# Designing a minibinder against L-threonylcarbamoyladenylate synthase

The target was L-threonylcarbamoyladenylate synthase from a Candidatus Woesearchaeota archaeon, possibly a single domain of the enzyme.

Target sequence: MDVFIREELELRKDDIIDKIEEGALFIHPTDTIYGLGCNALEPKAVARLREVKGCGNKPLSVIAPDKEWIEQHLVLNQKSYEWLDKLPGPYTLIIPAGDSSLTAILAPGLATLGVRIPHHWISGFVKELGFPIVTTSANLCGKMFMTSLDDLDEELSYKVDFALYEGEKKARPSNIVDLTGEEKIINRQAASHGTKPLLF

Starting binder: MLEFIEEFQEKYSEEIEKNANDDLLEKAFKDLKDFVGDEDKVEDIIVYLIDNAFSGPHYSFYIKLYSQVEKLKQ

Predicted starting complex, target first:
Amino acid sequence: MDVFIREELELRKDDIIDKIEEGALFIHPTDTIYGLGCNALEPKAVARLREVKGCGNKPLSVIAPDKEWIEQHLVLNQKSYEWLDKLPGPYTLIIPAGDSSLTAILAPGLATLGVRIPHHWISGFVKELGFPIVTTSANLCGKMFMTSLDDLDEELSYKVDFALYEGEKKARPSNIVDLTGEEKIINRQAASHGTKPLLF
Amino acid sequence: MLEFIEEFQEKYSEEIEKNANDDLLEKAFKDLKDFVGDEDKVEDIIVYLIDNAFSGPHYSFYIKLYSQVEKLKQ
């Protein structure tokens, strides 16, 4: 697995963009935890990511390139527009999808999609891509999420093509905001919520 | 705890795929409360279930299960 810091990404940007367009798997930073991602519009890349992650047909969220992409592909109401105004931020918004071709790949069995625009430079990079990337926690299914390269699962390090790395991240996963009906907030960022206590 | 969570996932797996309804939701919530006995730990288990759901139907069911905890706090 190749590891690039932000400065190296800027020097190699065209080559890294080409790899992502062609279906590379990569680890990327966010405003919360590290993500495992790929081109969300490339079915073979998504299938490879699912195989590496080992979580079956778990719904996969995306980092959208901008708010316009979200408005064009998802079905927004007044409440979801209010939440859209809070982006960029540490939220995963679950919104009804207008196109079943996206959910058939990203969220089989659902008519909804989880979307993010992190408050982080990664969002500017995804905007330059011009297409969404899959984003899921950087871990094997059922394992603890990555905080640094030191605790990254070795199996992931062999199967992932590259990492965009900026050091240790000890944040909690983004809160999930379900906007498919009455607003529901899954509070993952509270101190008592998370996977570490359950593993002991 | 992990063994219970795995057994819980396996116990409800088929019914969630076929006929996830309010009766099933109530039964699943009761099983979690009876095992753990601590409402804060119930919430943490449900977050784990959401994060590690095997499919869209499982994910959706666990989000509804989380809503049961929120109702008790209100």
């Amino acid at each position: 697995m190749d590891v690039f810091i932000r400065e190296e990404l800027e020097l190699r940007k065209d080559d890294i963009i080409d790899k992502i367009e062609e279906g590379a798997l990569f680890i990327h930073p966010t405003d919360t935890i590290y993500g495992l991602g790929c081109n969300a519009l490339e079915p073979k890349a998504v299938a490879r990511l699912r195989e590496v992650k080992g979580c079956g047909n778990k719904p996969l969220s995306v980092i959208a390139p901008d708010k316009e992409w979200i408005e064009q592909h998802l079905v927004l109401n007044q409440k979801s527009y209010e939440w859209l105004d809070k982006l960029p931020g540490p939220y995963t918004l679950i919104i009804p999808a207008g196109d079943s071709s996206l959910t058939a790949i990203l969220a089989p069995g659902l008519a909804t999609l989880g979307v993010r625009i992190p408050h982080h430079w990664i969002s500017g990079f995804v905007k330059e891509l011009g297409f969404p990337i899959v984003t899921t926690s950087a871990n094997l299914c059922g394992k603890m999420f990555m905080t640094s390269l030191d605790d990254l699962d070795e199996e992931l390090s062999y199967k992932v093509d590259f990492a965009l790395y900026e050091g240790e991240k000890k944040a909690r996963p983004s809160n999930i905001v379900d906007l498919t009906g009455e607003e529901k907030i899954i509070n993952r960022q509270a101190a008592s919520h998370g996977t570490k206590p359950l593993l002991f | 705890m992990l063994e219970f969570i795995e057994e819980f996932q396996e116990k409800y797996s088929e019914e969630i795929e076929k006929n996830a309804n309010d009766d099933l939701l109530e039964k699943a919530f009761k099983d979690l409360k009876d095992f753990v006995g601590d409402e804060d730990k119930v919430e943490d288990i449900i977050v784990y279930l959401i994060d590690n759901a095997f499919s869209g139907p499982h994910y959706s069911f666990y989000i509804k299960l989380y809503s049961q905890v929120e109702k008790l706090k209100q």

All structures and binding effects here are computed predictions, not measurements.

## Helix 1 and the loop after helix 3

Round 1 tried I5V, which left the binder's predicted affinity about the same. Both isoleucine and the smaller valine only grazed the target's L198 from helix 1, so the missing methyl group probably mattered little. Elsewhere, the binder's Y59 lost contact with target I94, at no evident cost. The starting design stayed.

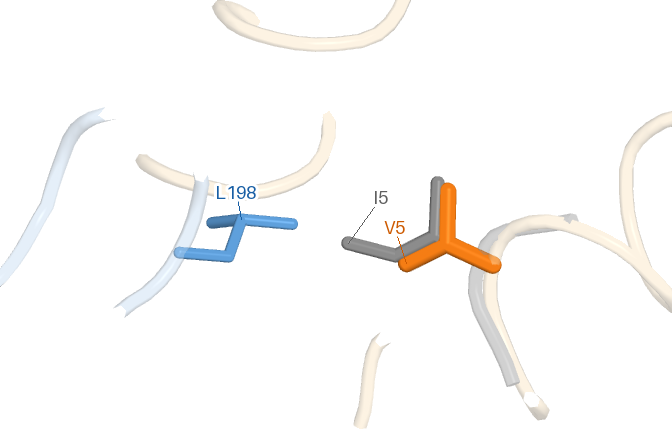
I5V near target L198, with the old side chain in gray, the new one in orange and the target in blue. The close-ups each come from a single predicted structure, whose polar contacts are dashed; the text follows the consensus of the predictions, so the two can differ.

With F54W in place, the round 2 binder was predicted to match the best design so far. In the binder's loop, F54 made backbone-to-backbone hydrogen bonds with target N57 and K58. Tryptophan kept the N57 bond and lost the other, while binder N52 and I63 gained contacts with target C141 and D178, respectively. Main-chain bonding may explain why either ring would do. The change was not kept.

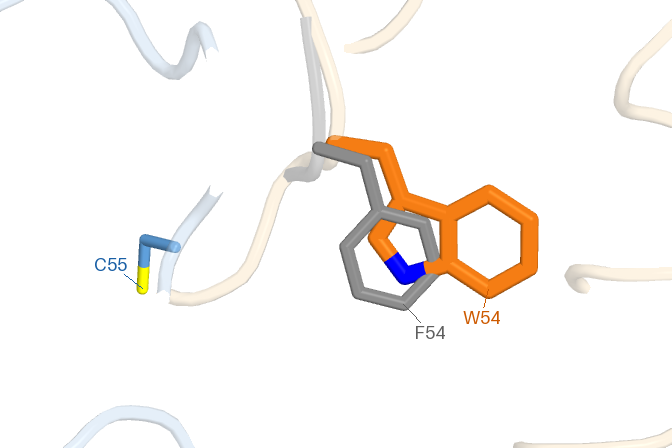
F54W beside target C55.

In round 3, L2V left the modelled complex about as stable as before. Leucine in helix 1 rested against target L199, and valine settled against F200 instead. One hydrophobic contact apparently substituted for another, and L2 was retained.

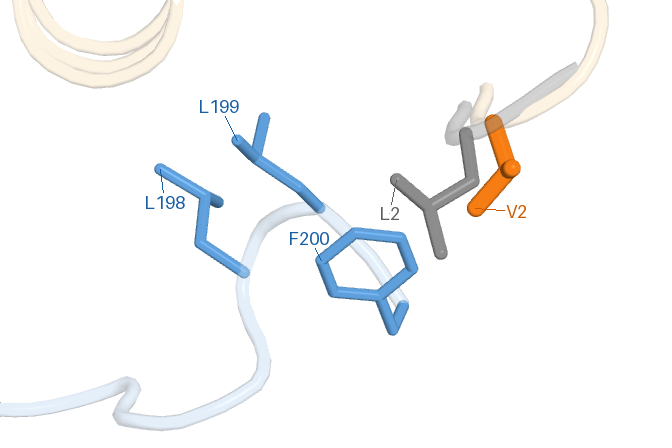
L2V with target L198, L199 and F200.

Round 4 brought A53K, which the prediction placed far below the best design so far. The loop alanine lay in light contact with target C55 and K58, and with lysine the complex could not be modelled reliably. A long, positive side chain may have been too large here, or repelled by the target's K58. Alanine stayed.

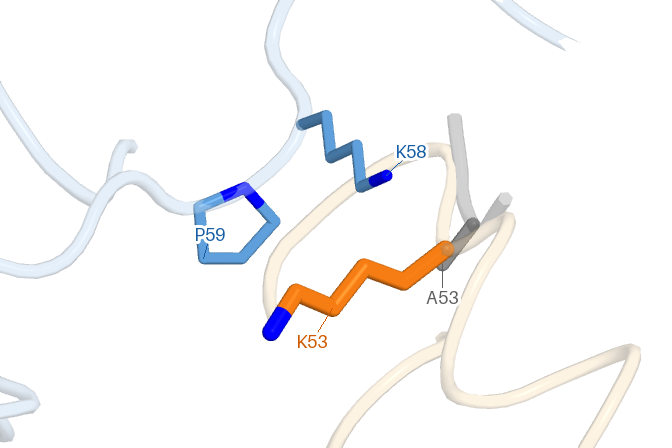
A53K near target K58 and P59.

If L2E were made, round 5 suggested, binding would probably be little affected. Leucine's packing against target L199 dwindled to a glancing touch with glutamate. Since both valine and a charged residue were tolerated, this position seemed to contribute little. The change was dropped.

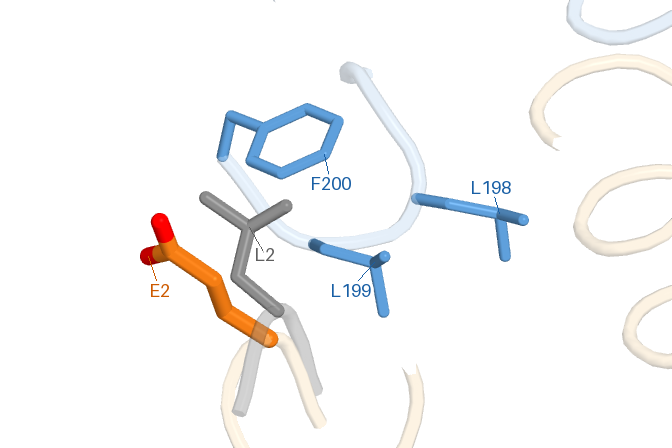
L2E with target L198, L199 and F200.

## Along helix 4

Round 6 tested G56Y, and predicted affinity fell sharply. The glycine at the start of helix 4 skimmed target N57, P59, P108 and L110, while the tyrosine variant had no trustworthy placement on the target. Glycine lets a backbone approach a surface closely, and there was probably no room for an aromatic ring. G56 stayed.

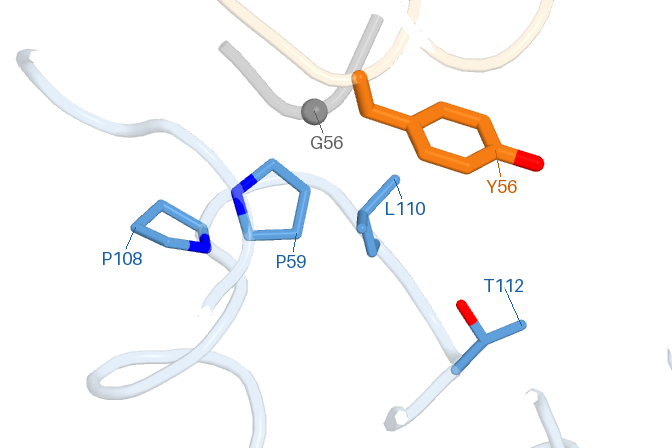
G56Y among target P59, P108, L110 and T112.

The S67N change in round 7 lowered the binder's predicted affinity. Serine in helix 4 only brushed target K184, whereas asparagine lay more fully against it. Binder L2 also gained contact with target F200, and binder Y59 lost target I94. That loss had also appeared harmlessly with I5V, so the contacts offer no clear explanation. Asparagine's poorer fit to helices may have contributed, and serine was retained.

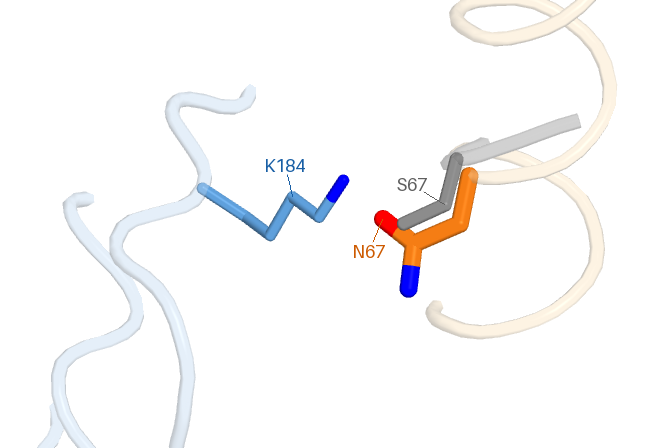
S67N beside target K184.

## Where helix 3 meets the loop

With D51Q, the round 8 binder was predicted to do far worse than the best design so far. D51 in helix 3 formed a salt bridge with target R188, and its backbone hydrogen-bonded to target K58. Glutamine, longer and neutral, gave no dependable model of the complex. Losing the charge opposite the arginine was a likely cause, and the change was discarded.

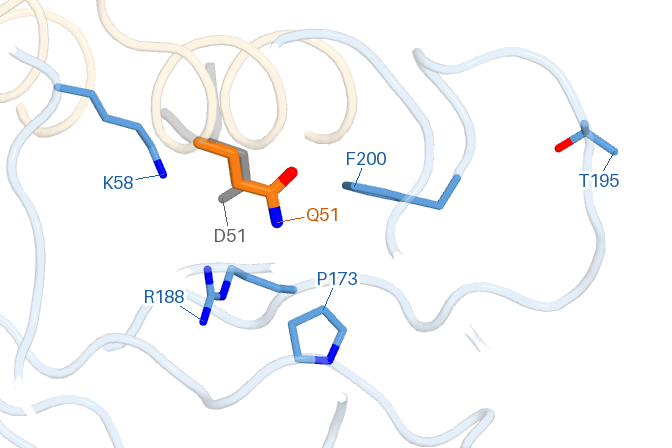
D51Q with target K58, P173, R188, T195 and F200.

In round 9, S55A weakened the modelled complex. At this loop position, serine and alanine both made faint contact with target N57, K58 and P59, so the contacts do not account for the decline. The serine hydroxyl might have helped hold the loop's shape. S55 stayed.

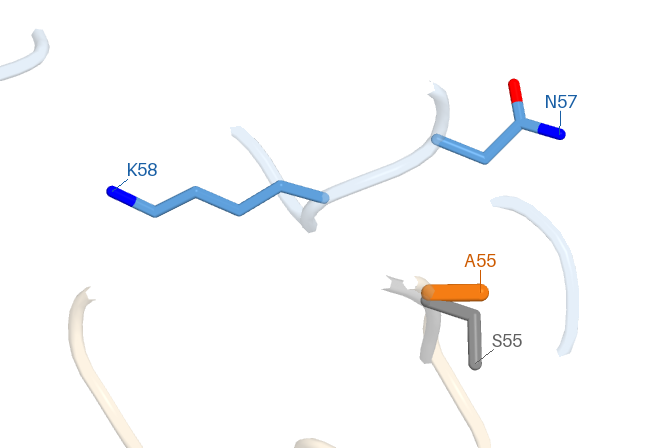
S55A near target N57 and K58.

Round 10 tried D51S, which came out far below the best design so far in predicted binding. Serine kept the backbone bond to target K58 and contacted target F200, but offered R188 only a hydrogen bond in place of the salt bridge. Binder N52 lost its hydrogen bond to the backbone of target G142.

There were gains too: binder Y59 hydrogen-bonded to target D178, and binder I63 and S67 engaged target K184. These evidently did not compensate. Two neutral replacements had now fared badly, suggesting that position 51 needed its negative charge, and aspartate was retained.

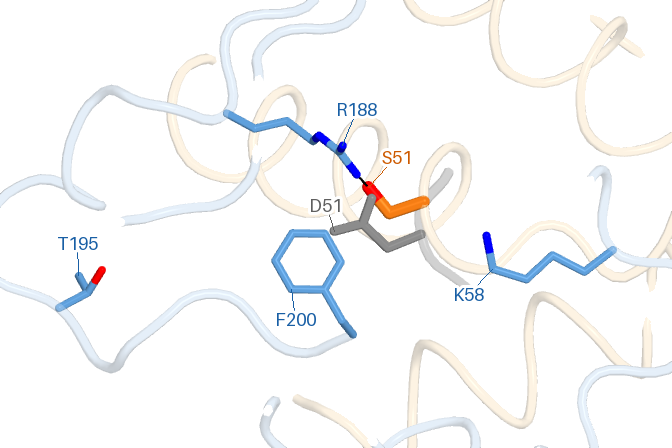
D51S with target K58, R188, T195 and F200.

## Facing the target's strands

If K64D were made, round 11 indicated, binding would probably improve. The lysine in helix 4 had no lasting contact with the target. Aspartate formed a salt bridge with target K184, though it also came near the like charge of target D178. Binder I63 gained packing against D178, and binder S67 against K184. The new attraction seemingly outweighed the repulsion, and K64D became part of the best design so far.

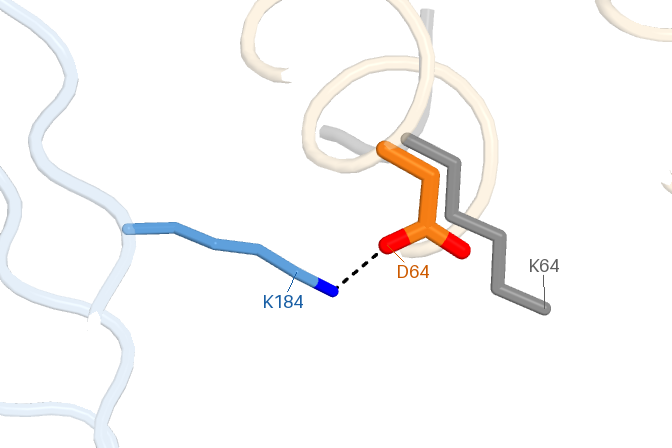
K64D beside target K184.

Round 12 added I50K to that design, and predicted affinity dropped steeply. Isoleucine in helix 3 lay against target I186, a hydrophobic strand residue also contacted by binder I63 and Y66. With lysine, no convincing bound arrangement emerged. Putting a charge into this nonpolar cluster, near the target's positive R188, was probably costly. I50 stayed.

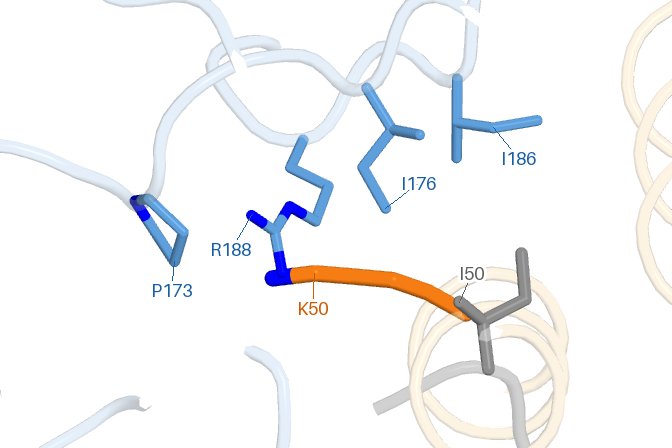
I50K laid onto the earlier design's pose, with target P173, I176, I186 and R188.

## Helices 1 and 3

In round 13, E6K made no appreciable difference to predicted affinity. Neither glutamate nor lysine at this helix 1 position held a contact with the target, which may be why reversing the charge was tolerated. The change was not carried forward.

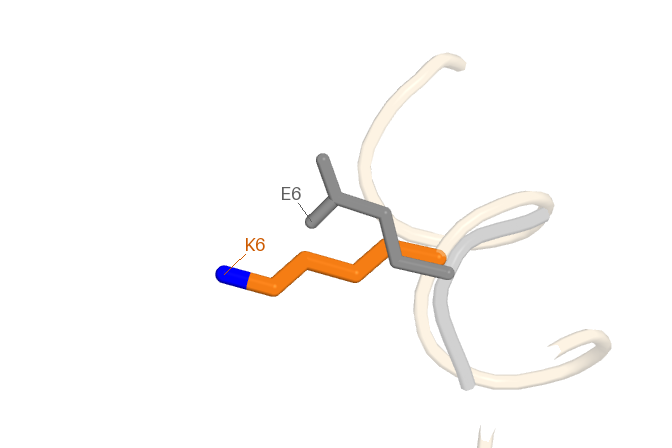
E6K, with no target residue close enough to be drawn.

With E39Y in place, the round 14 binder was predicted to outperform the best design so far. Neither the old glutamate nor the new tyrosine in helix 3 made sustained contact with the target, so the contacts leave the gain unexplained. An indirect effect on the binder's fold or overall charge is possible. E39Y was kept alongside K64D.

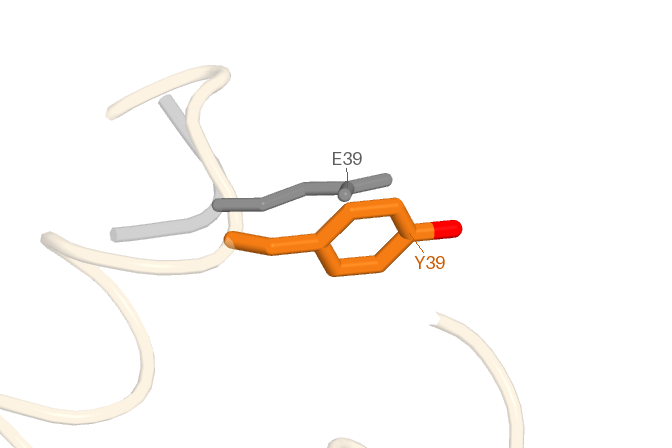
E39Y, with no target residue near enough to be shown.

Round 15 introduced V47D, and the modelled complex weakened greatly. Valine in helix 3 nestled against target R188 and H193. Aspartate kept the R188 contact without forming a salt bridge and lost H193, while binder Y48 gained contact with target G142. The site probably suited a nonpolar side chain better than a partly buried, unpaired charge, despite the neighbouring arginine. Valine stayed.

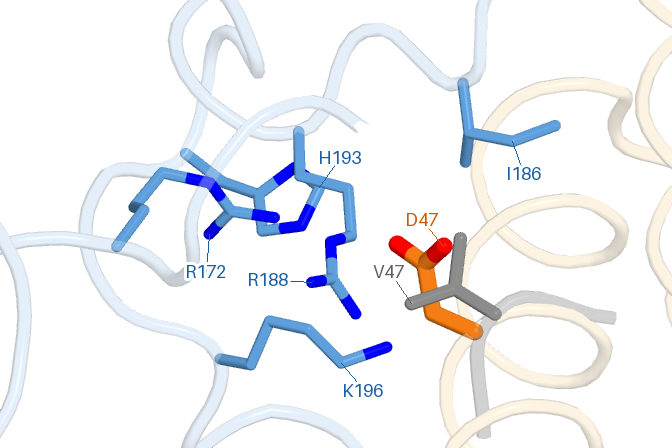
V47D with target R172, I186, R188, H193 and K196.

## What this target wants from a binder

The best design overall carried E39Y+K64D. Its predicted binding was far better than the starting design's, and its interface was modelled with confidence.

Final binder: MLEFIEEFQEKYSEEIEKNANDDLLEKAFKDLKDFVGDYDKVEDIIVYLIDNAFSGPHYSFYIDLYSQVEKLKQ

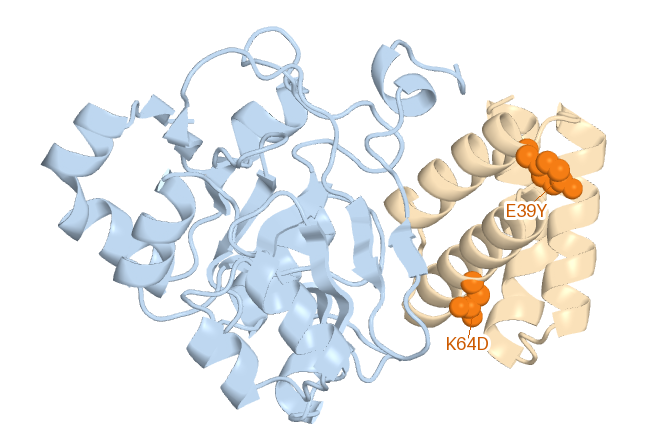
The whole final complex, with the target in pale blue, the binder in pale orange and the E39Y and K64D side chains as orange spheres.

The predictions favor an interface carried by binder helices 3 and 4 and the loop between them. They favor acidic side chains where a salt bridge can form: binder D51 with target R188, and binder D64 with target K184. Nonpolar side chains suit binder I50, which joins I63 and Y66 around target I186, and binder V47, which lies against target R188 and H193.

Other contacts in the final model look worth preserving, although these positions were never varied. Binder D44 hydrogen-bonded to target S192 and H193, binder N52 to the backbone of target G142, and binder Y66 to the backbone of target N187. Binder Y59 rested against target P59 and I94.

Around the binder's loop, the predictions favor a small A53, serine at 55 and glycine at 56. Position 54 accepted either aromatic residue tested, with its backbone bonded to target N57. Serine was preferred to asparagine at 67, and tyrosine to glutamate at 39, for unclear reasons. The tested helix 1 positions were forgiving.

The changes to avoid, on these predictions, are neutralizing binder D51, putting charge at 47 or 50, and crowding 53 or 56 with large side chains.